User: One phenylalanine on a target helix is touched by three residues of the starting nanobody. What are the two molecules?

Advisor: The target is a cytochrome c-type biogenesis protein, or possibly one domain of it. The structures and binding effects here are model predictions, not experimental findings.

Target: MGAIANDKVVERDKTMHKITKSLKCLVCNGESVYDSNSNFAIAMREFIRSELEQGRDEEQIINDVVSAYGEEILLNPFFSLKTTWLWLLPGLLLILGFYKLFTNKNLSRMGIS

Starting nanobody: QVQLQESGGGLVQAGGSLRLSCAASGNTDSIVFMGWYRQAPGKEREFVAGILLDEPAYADSVKGRFTISRDNAKNTVYLQMNSLKPEDTAVYYCAALLRGSSGSYWGQGTQVTVSS

Modelled complex:
């Protein structure tokens, strides 16, 4: 069935592009592995393609690349700022919730009747 | 299963040279990457140099001074360290990545000390 095989190839290509856009070309000046034509970028793309063909997923492949080159290979160091922003929204909701609970103490007294 | 053994570390004066070796044994046919990391006291381990599918790459701090090479007949990589500086002082670790395996394999490390 060509349609099912084409869907898997398209999904694999999307995953490959996602991974290679997130990786720095270490022999280039700020380019991603996706954008670079250096021999390093070509070898990295061939490695990633081979791993995807073996059924490994994006997270496994990125972890392997990070284990080989360190976190410096990643173009997107979101670990501190993005994590902080993710906690701000729940924190604000909790603060607003506590504020409403504080003001609602008067409502519980009125509800006794 | 891969075992890595580093050698060639030692004490050297600034401006000097050392050559590190890392020999791999075991299931070496699956090795797709071999490289070097270093860790100075109180600092995070950092990438130094590596070869992926015969293509070398270097950290910016060592470009032009260090050269990584591989013996095509053996599973051995070499790190030629020239123009050494005191800030190159660290424990140097060899690492390898195997095709299809999660994570990397590591050697025990070799001390490199560069005196001023």
């Amino acid at each position: 069935m060509g349609a099912i095989a084409n869907d898997k190839v398209v999904e694999r290509d999307k995953t490959m592009h996602k991974i290679t856009k997130s990786l720095k070309c270490l022999v280039c000046n700020g380019e991603s592995v996706y954008d670079s034509n250096s021999n390093f970028a070509i070898a990295m793309r061939e490695f990633i393609r081979s791993e995807l063909e073996q059924g490994r997923d994006e997270e496994q492949i990125i972890n392997d690349v990070v284990s080989a080159y360190g976190e410096e290979i990643l173009l997107n160091p979101f670990f501190s700022l993005k994590t902080t922003w993710l906690w701000l929204l729940p924190g604000l909701l909790l603060i607003l919730g506590f504020y409403k609970l504080f003001t609602n103490k008067n409502l519980s007294r009125m509800g006794i009747s | 299963q891969v075992q890595l053994q580093e050698s060639g570390g030692g004490l050297v004066q600034a401006g000097g040279s050392l050559r590190l070796s890392c020999a791999a044994s075991g299931n070496t046919d699956s090795i797709v990457f071999m490289g070097w990391y270093r860790q100075a006291p109180g600092k995070e381990r950092e990438f130094v140099a590596g070869i992926l599918l015969d293509e070398p790459a270097y950290a910016d701090s060592v470009k032009g001074r260090f050269t990584i090479s591989r013996d095509n007949a053996k599973n051995t990589v070499y790190l030629q360290m020239n123009s050494l500086k005191p800030e190159d002082t660290a424990v140097y670790y060899c690492a390898a990545l195997l095709r299809g395996s999660s994570g990397s394999y590591w050697g025990q490390g070799t001390q490199v000390t560069v005196s001023s």

Numbering runs sequentially along each chain, without an antibody scheme. That phenylalanine is target F47, met by binder V32, L52 and L53. Each step alters the running best, initially this starting design.

User: What's F33->L, in the binder's CDR1, likely to do to binding?

Advisor: Likely diminish it. Leucine still touches target A68 and Y69, but binder Y37 loses hydrogen bonds to the backbone of target S67 and Y69, and binder S101 loses its bond to target R56. The broader ring may help seat the binder.

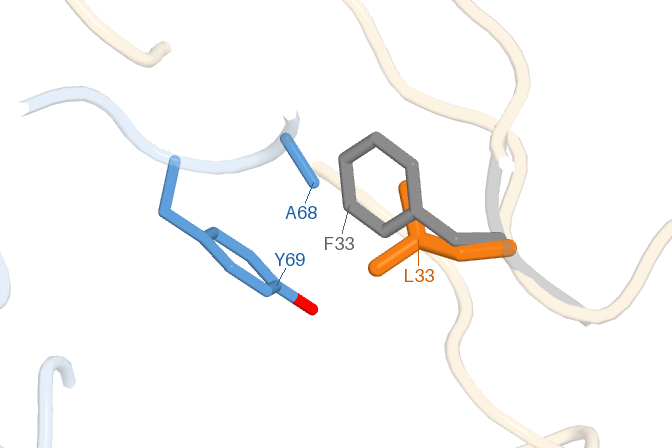
F33->L beside target A68 and Y69, with the old side chain gray, the new one orange and target residues blue. Dashes in these pictures mark polar contacts in a single prediction; a bond that most other predictions lack is treated as absent in the text.

User: Would L53->I with E55->D, both in CDR2, be expected to hurt the binder's grip?

Advisor: Yes, severely. Binder L53 lies against target A43, E46 and F47, and E55 against target N39, F40 and A43; the variant has no reliable placement. Isoleucine branches nearer the backbone and aspartate has less reach, so either could spoil the fit.

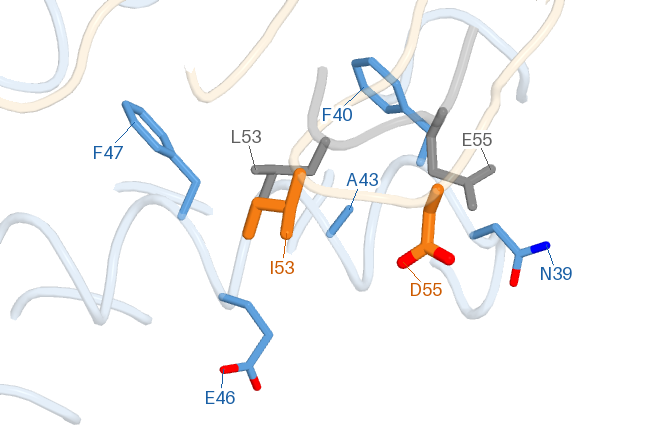
L53->I and E55->D with target N39, F40, A43, E46 and F47.

User: Where does the CDR2 variant L52->P land relative to the running best?

Advisor: Far below it in the predictions. Leucine makes hydrophobic contact with target M44 and F47, whereas the proline variant finds no convincing pose. Proline is shorter and constrains the backbone, which may distort the loop.

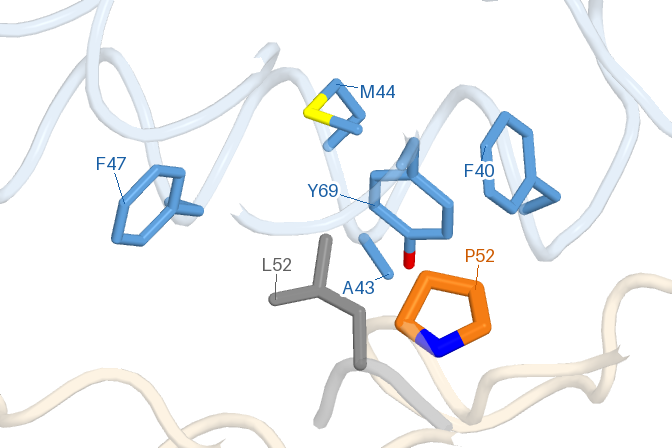
L52->P laid onto the earlier pose, with target F40, A43, M44, F47 and Y69.

User: What's G100->V, in CDR3, likely to do?

Advisor: Likely diminish binding greatly. The glycine backbone hydrogen-bonds to target E51, and with valine the complex cannot be placed confidently. Branching right beside the backbone may disfavor the shape that bond requires.

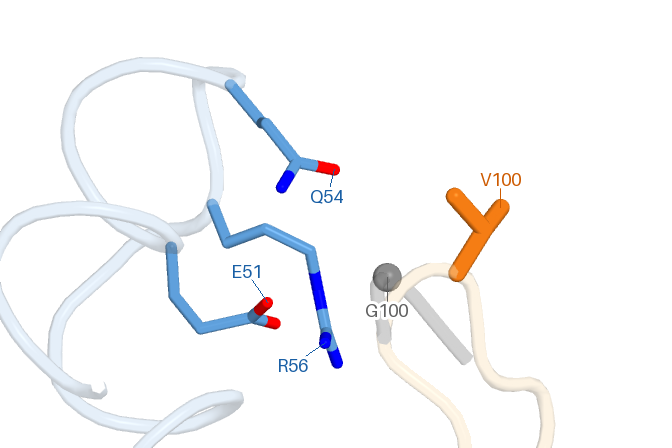
G100->V laid onto the earlier pose, near target E51, Q54 and R56.

User: Would F33->L and L52->P together hurt the modelled grip?

Advisor: Yes, badly. The original residues cover target A68, Y69, M44 and F47, and no dependable pose remains without them. L52->P does comparable damage alone, so it is probably sufficient to explain this.

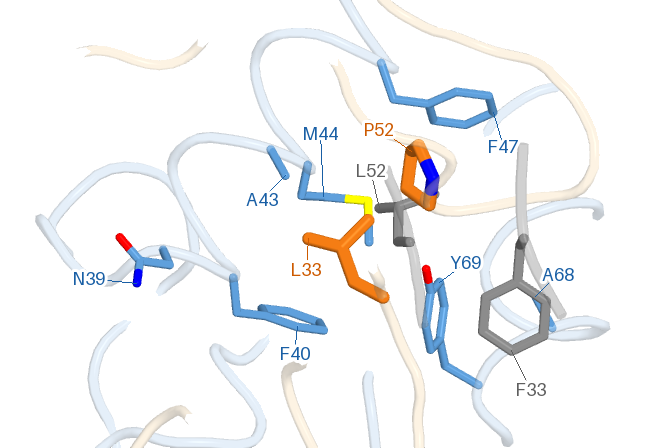
F33->L and L52->P with target residues including M44, F47, A68 and Y69.

User: Where does L53->P land?

Advisor: Far below the running best, as computed. Leucine's contacts with target A43, E46 and F47 give way to an uncertain pose. Proline probably cannot span that stretch of helix, and it also removes a backbone hydrogen-bond donor.

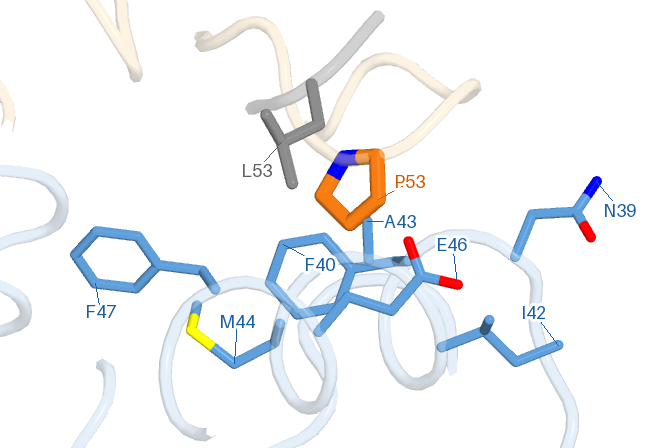
L53->P laid onto the earlier pose, with target residues including A43, E46 and F47.

User: What's S102->H, in CDR3, likely to do?

Advisor: Likely weaken binding. Serine hydrogen-bonds to target R56, while histidine makes no lasting target contact. The backbone bond to R56 shifts from binder S101 to G100, and binder G103 loses its bond to target D64. A small hydroxyl seems to fit this polar spot better than a ring.

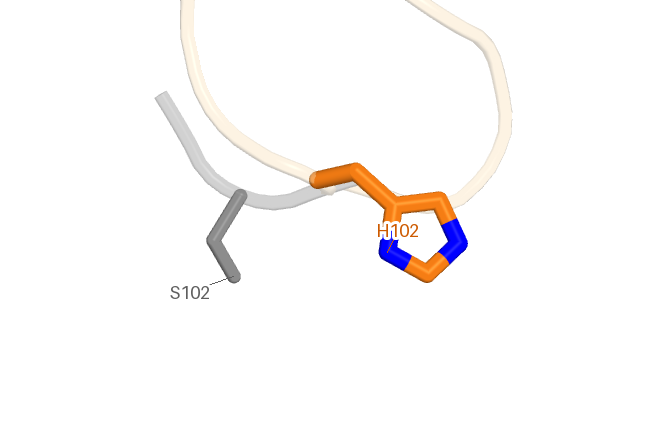
S102->H with the old binder laid onto the new pose and no target residue close enough to draw.

User: Would A57->Y, in CDR2, be expected to hurt the grip?

Advisor: Yes, it should weaken binding sharply. Alanine's methyl group nestles against target L26 and F40, and the tyrosine variant has no trustworthy pose. There is probably too little room for a ring.

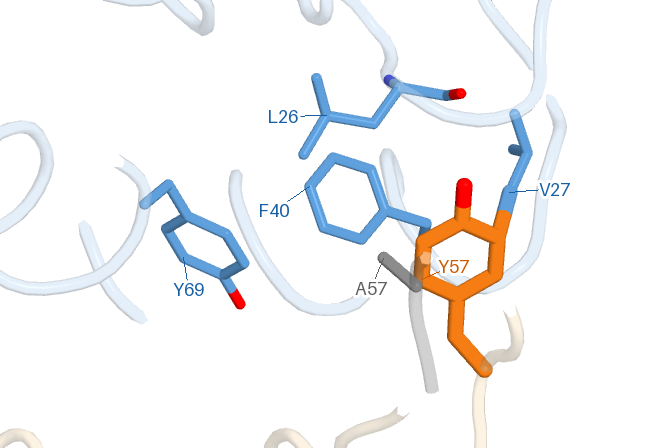
A57->Y with target L26, V27, F40 and Y69.

User: Where does L53->F with G100->R land?

Advisor: Far below the running best in the predictions. Leucine's contacts around target F47 and glycine's bond to target E51 are replaced by no settled arrangement. Both substitutions add bulk and one adds charge, but neither can be blamed individually.

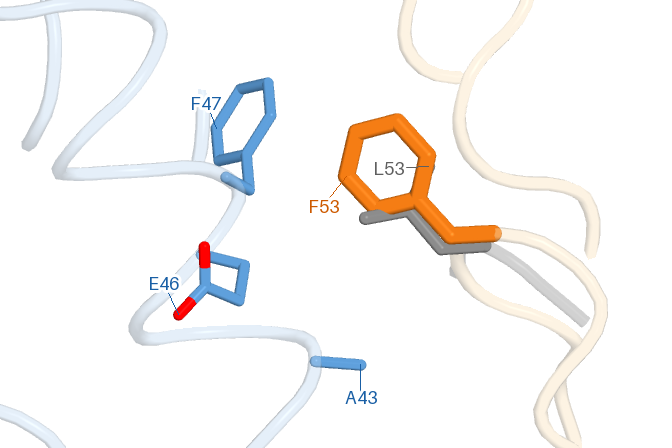
L53->F with target A43, E46 and F47.

User: What's V32->F, in CDR1, likely to do?

Advisor: Likely diminish binding. The ring touches target F47 as valine does, but binder Y37 loses its bond to target Y69, L97 leaves target D64, and S102 loses its bond to target R56. The extra bulk may nudge the binder out of position.

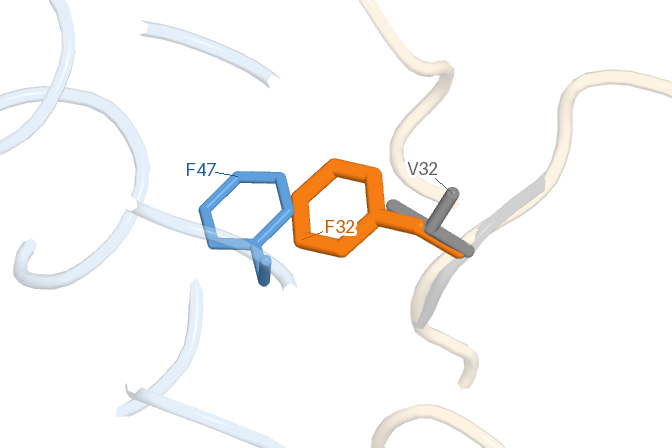
V32->F beside target F47.

User: Would L53->M hurt the predicted grip?

Advisor: Yes, it would weaken binding. Methionine keeps leucine's contacts with target E46 and F47 but misses A43. A slender, flexible chain may cover this helix surface less fully.

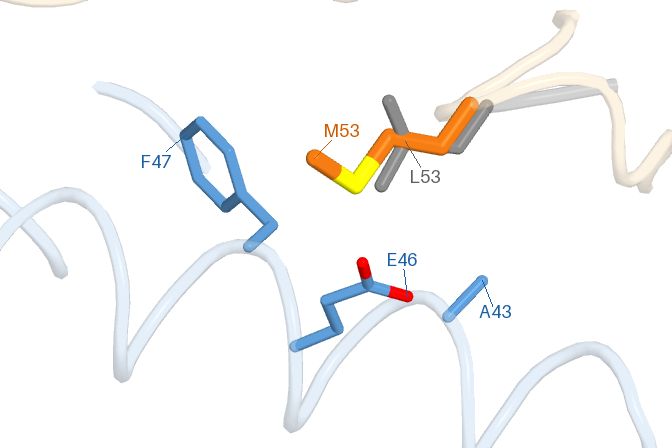
L53->M with target A43, E46 and F47.

User: Where does L53->M with A57->L land?

Advisor: Far below the running best, by the model. The original contacts, around target F47 and at target L26 and F40, yield to an unreliable pose. L53->M alone is less damaging, which suggests that leucine crowds position 57, as tyrosine seems to.

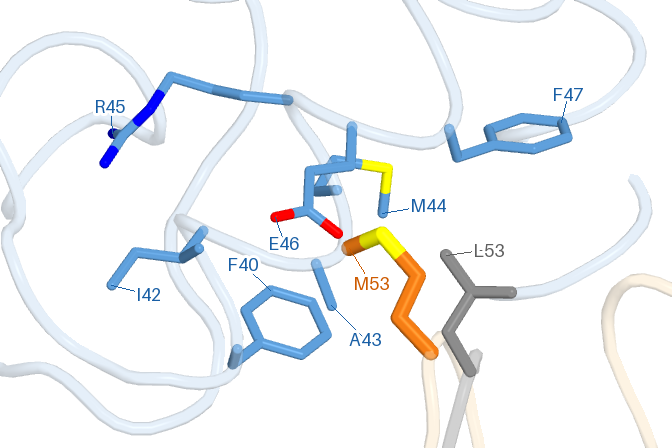
L53->M laid onto the earlier pose, with target residues including A43, E46 and F47.

User: What are G100->Y and S101->R, in CDR3, likely to do?

Advisor: Likely enhance binding, and this becomes the running best. Y100 keeps the backbone bond to target E51, adds a hydrogen bond to target S50, and rests against S50, E51 and Q54. R101 gives up serine's backbone bond to target R56 and only grazes target E51, R56 and D64. The contacts point toward the tyrosine, which lacks valine's early branch, but this step cannot separate the two substitutions.

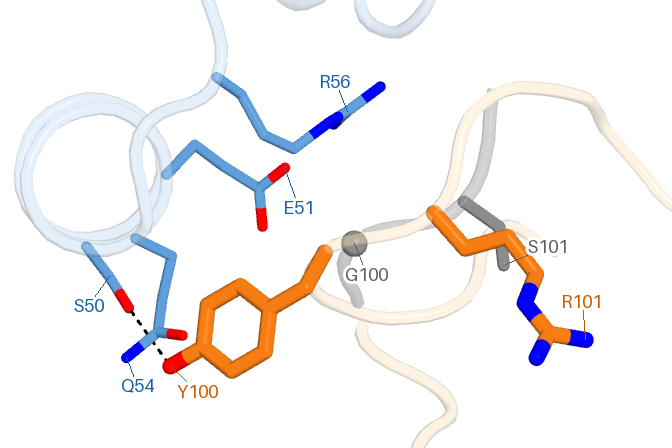
G100->Y and S101->R with target S50, E51, Q54 and R56.

User: Would adding L53->Y be expected to hurt the grip?

Advisor: No, it should improve it, and it is carried forward. Tyrosine meets the same target residues as leucine, A43, E46 and F47, so the contacts alone don't explain the gain. A flat ring may cover them better, with its hydroxyl suiting the polar edge near E46. The earlier phenylalanine came with G100->R, so it cannot show whether that hydroxyl matters.

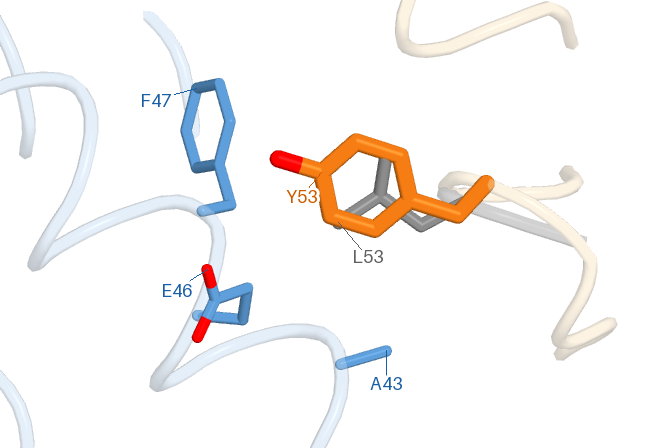
L53->Y with target A43, E46 and F47.

User: Where does L52->F with Y100->P land?

Advisor: Far below the running best, as predicted. Binder L52 now touches target A43, M44 and F47, and Y100 bonds to target S50 and E51; the variant has no credible pose. Phenylalanine could crowd the helix, while proline removes both a ring and a backbone donor. Either might be responsible.

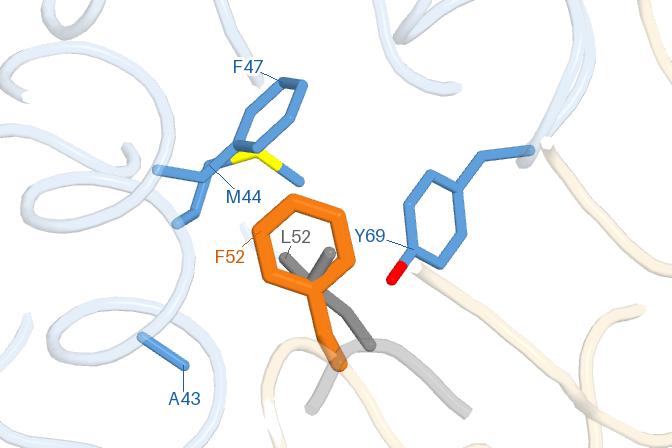
L52->F with target A43, M44, F47 and Y69.

User: What's S104->L, in CDR3, likely to do?

Advisor: Likely enhance binding, giving a new running best. Serine only brushes target S67, whereas leucine settles against it. Binder L97 gains target F47 and leaves A68, while binder Y37 loses its bonds to the backbone of target S67 and Y69. The added nonpolar contact apparently outweighs those losses.

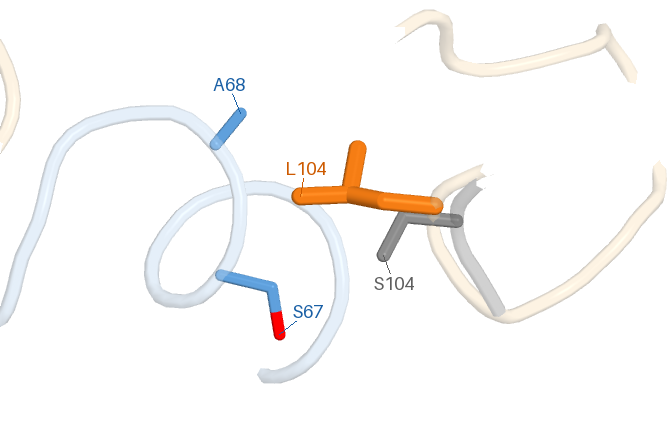
S104->L with target S67 and A68.

User: Would R99->K with Y100->F, both in CDR3, hurt the modelled grip?

Advisor: No, binding should hold about steady, and the running best stays unchanged. Lysine, like arginine, scarcely reaches target E51. Phenylalanine loses the hydrogen bond to target S50 but lies against S50, E51 and Q54 and keeps the backbone bond to E51. The ring may therefore matter more than its hydroxyl.

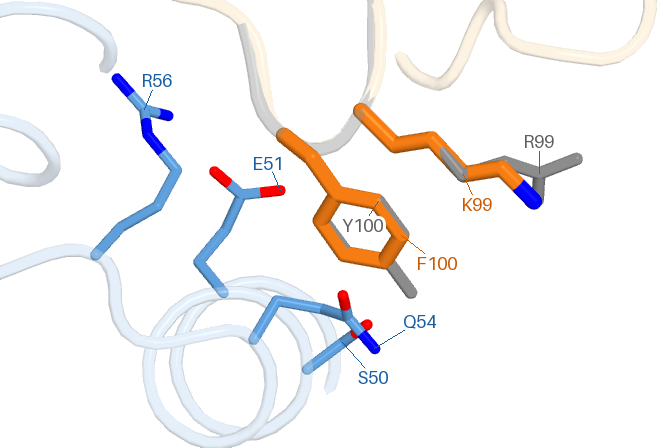
R99->K and Y100->F with target S50, E51, Q54 and R56.

User: Where does L52->H land?

Advisor: Far below the running best in the predictions. Histidine retains leucine's contacts with target A43 and F47 but loses M44. Binder Y53 comes away from target E46 and F47, and E55 from A43, although L104 gains target A68. A polar ring probably suits this hydrophobic patch poorly and displaces its CDR2 neighbors.

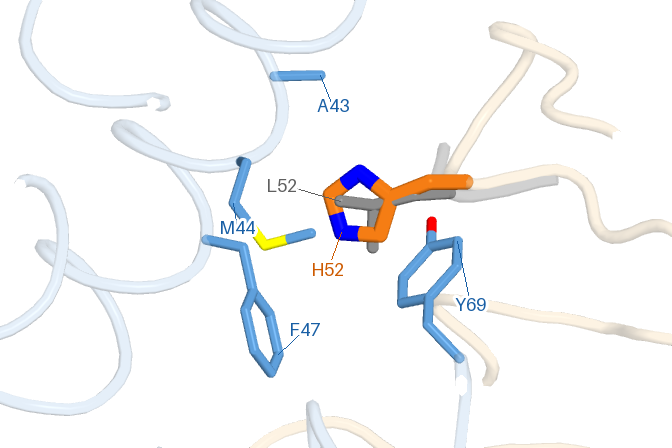
L52->H with target A43, M44, F47 and Y69.

User: Which design comes out best overall?

Advisor: The one carrying L53->Y, G100->Y, S101->R and S104->L. It is predicted to bind far better than the start, with a confidently modelled interface.

Final nanobody: QVQLQESGGGLVQAGGSLRLSCAASGNTDSIVFMGWYRQAPGKEREFVAGILYDEPAYADSVKGRFTISRDNAKNTVYLQMNSLKPEDTAVYYCAALLRYRSGLYWGQGTQVTVSS

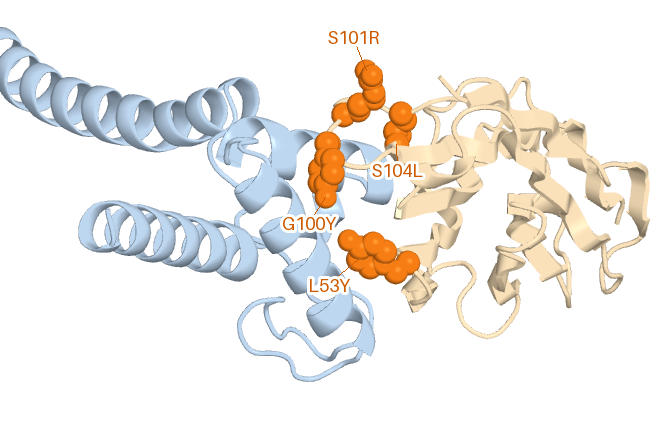
The final complex, target pale blue and binder pale orange, with side chains that differ from the start as orange spheres.

User: What does this target want from a binder?

Advisor: The predictions favor hydrophobic cover around target F47, supplied by binder V32, L52, Y53 and L97. Leucine suits position 52, against target A43 and M44, and tyrosine is the best residue tried at 53. Small A57 fits beside target L26 and F40, while binder F33 provides a ring against target A68 and Y69. The framework contributes too: binder Y37 and K63 bond to the backbone of target A68 and L26, respectively, and the binder's own F47 meets target Y69.

In CDR3, the predictions favor an aromatic ring at 100 beside target E51 and Q54, though it only appears together with R101. They also favor serine at 102 for target R56 and leucine at 104 against target S67, with G103 keeping its backbone bond to target D64.

They disfavor proline at binder positions 52 and 53, histidine at 52 and 102, methionine at 53, valine at 100, leucine at 33, and added bulk at 32 or 57.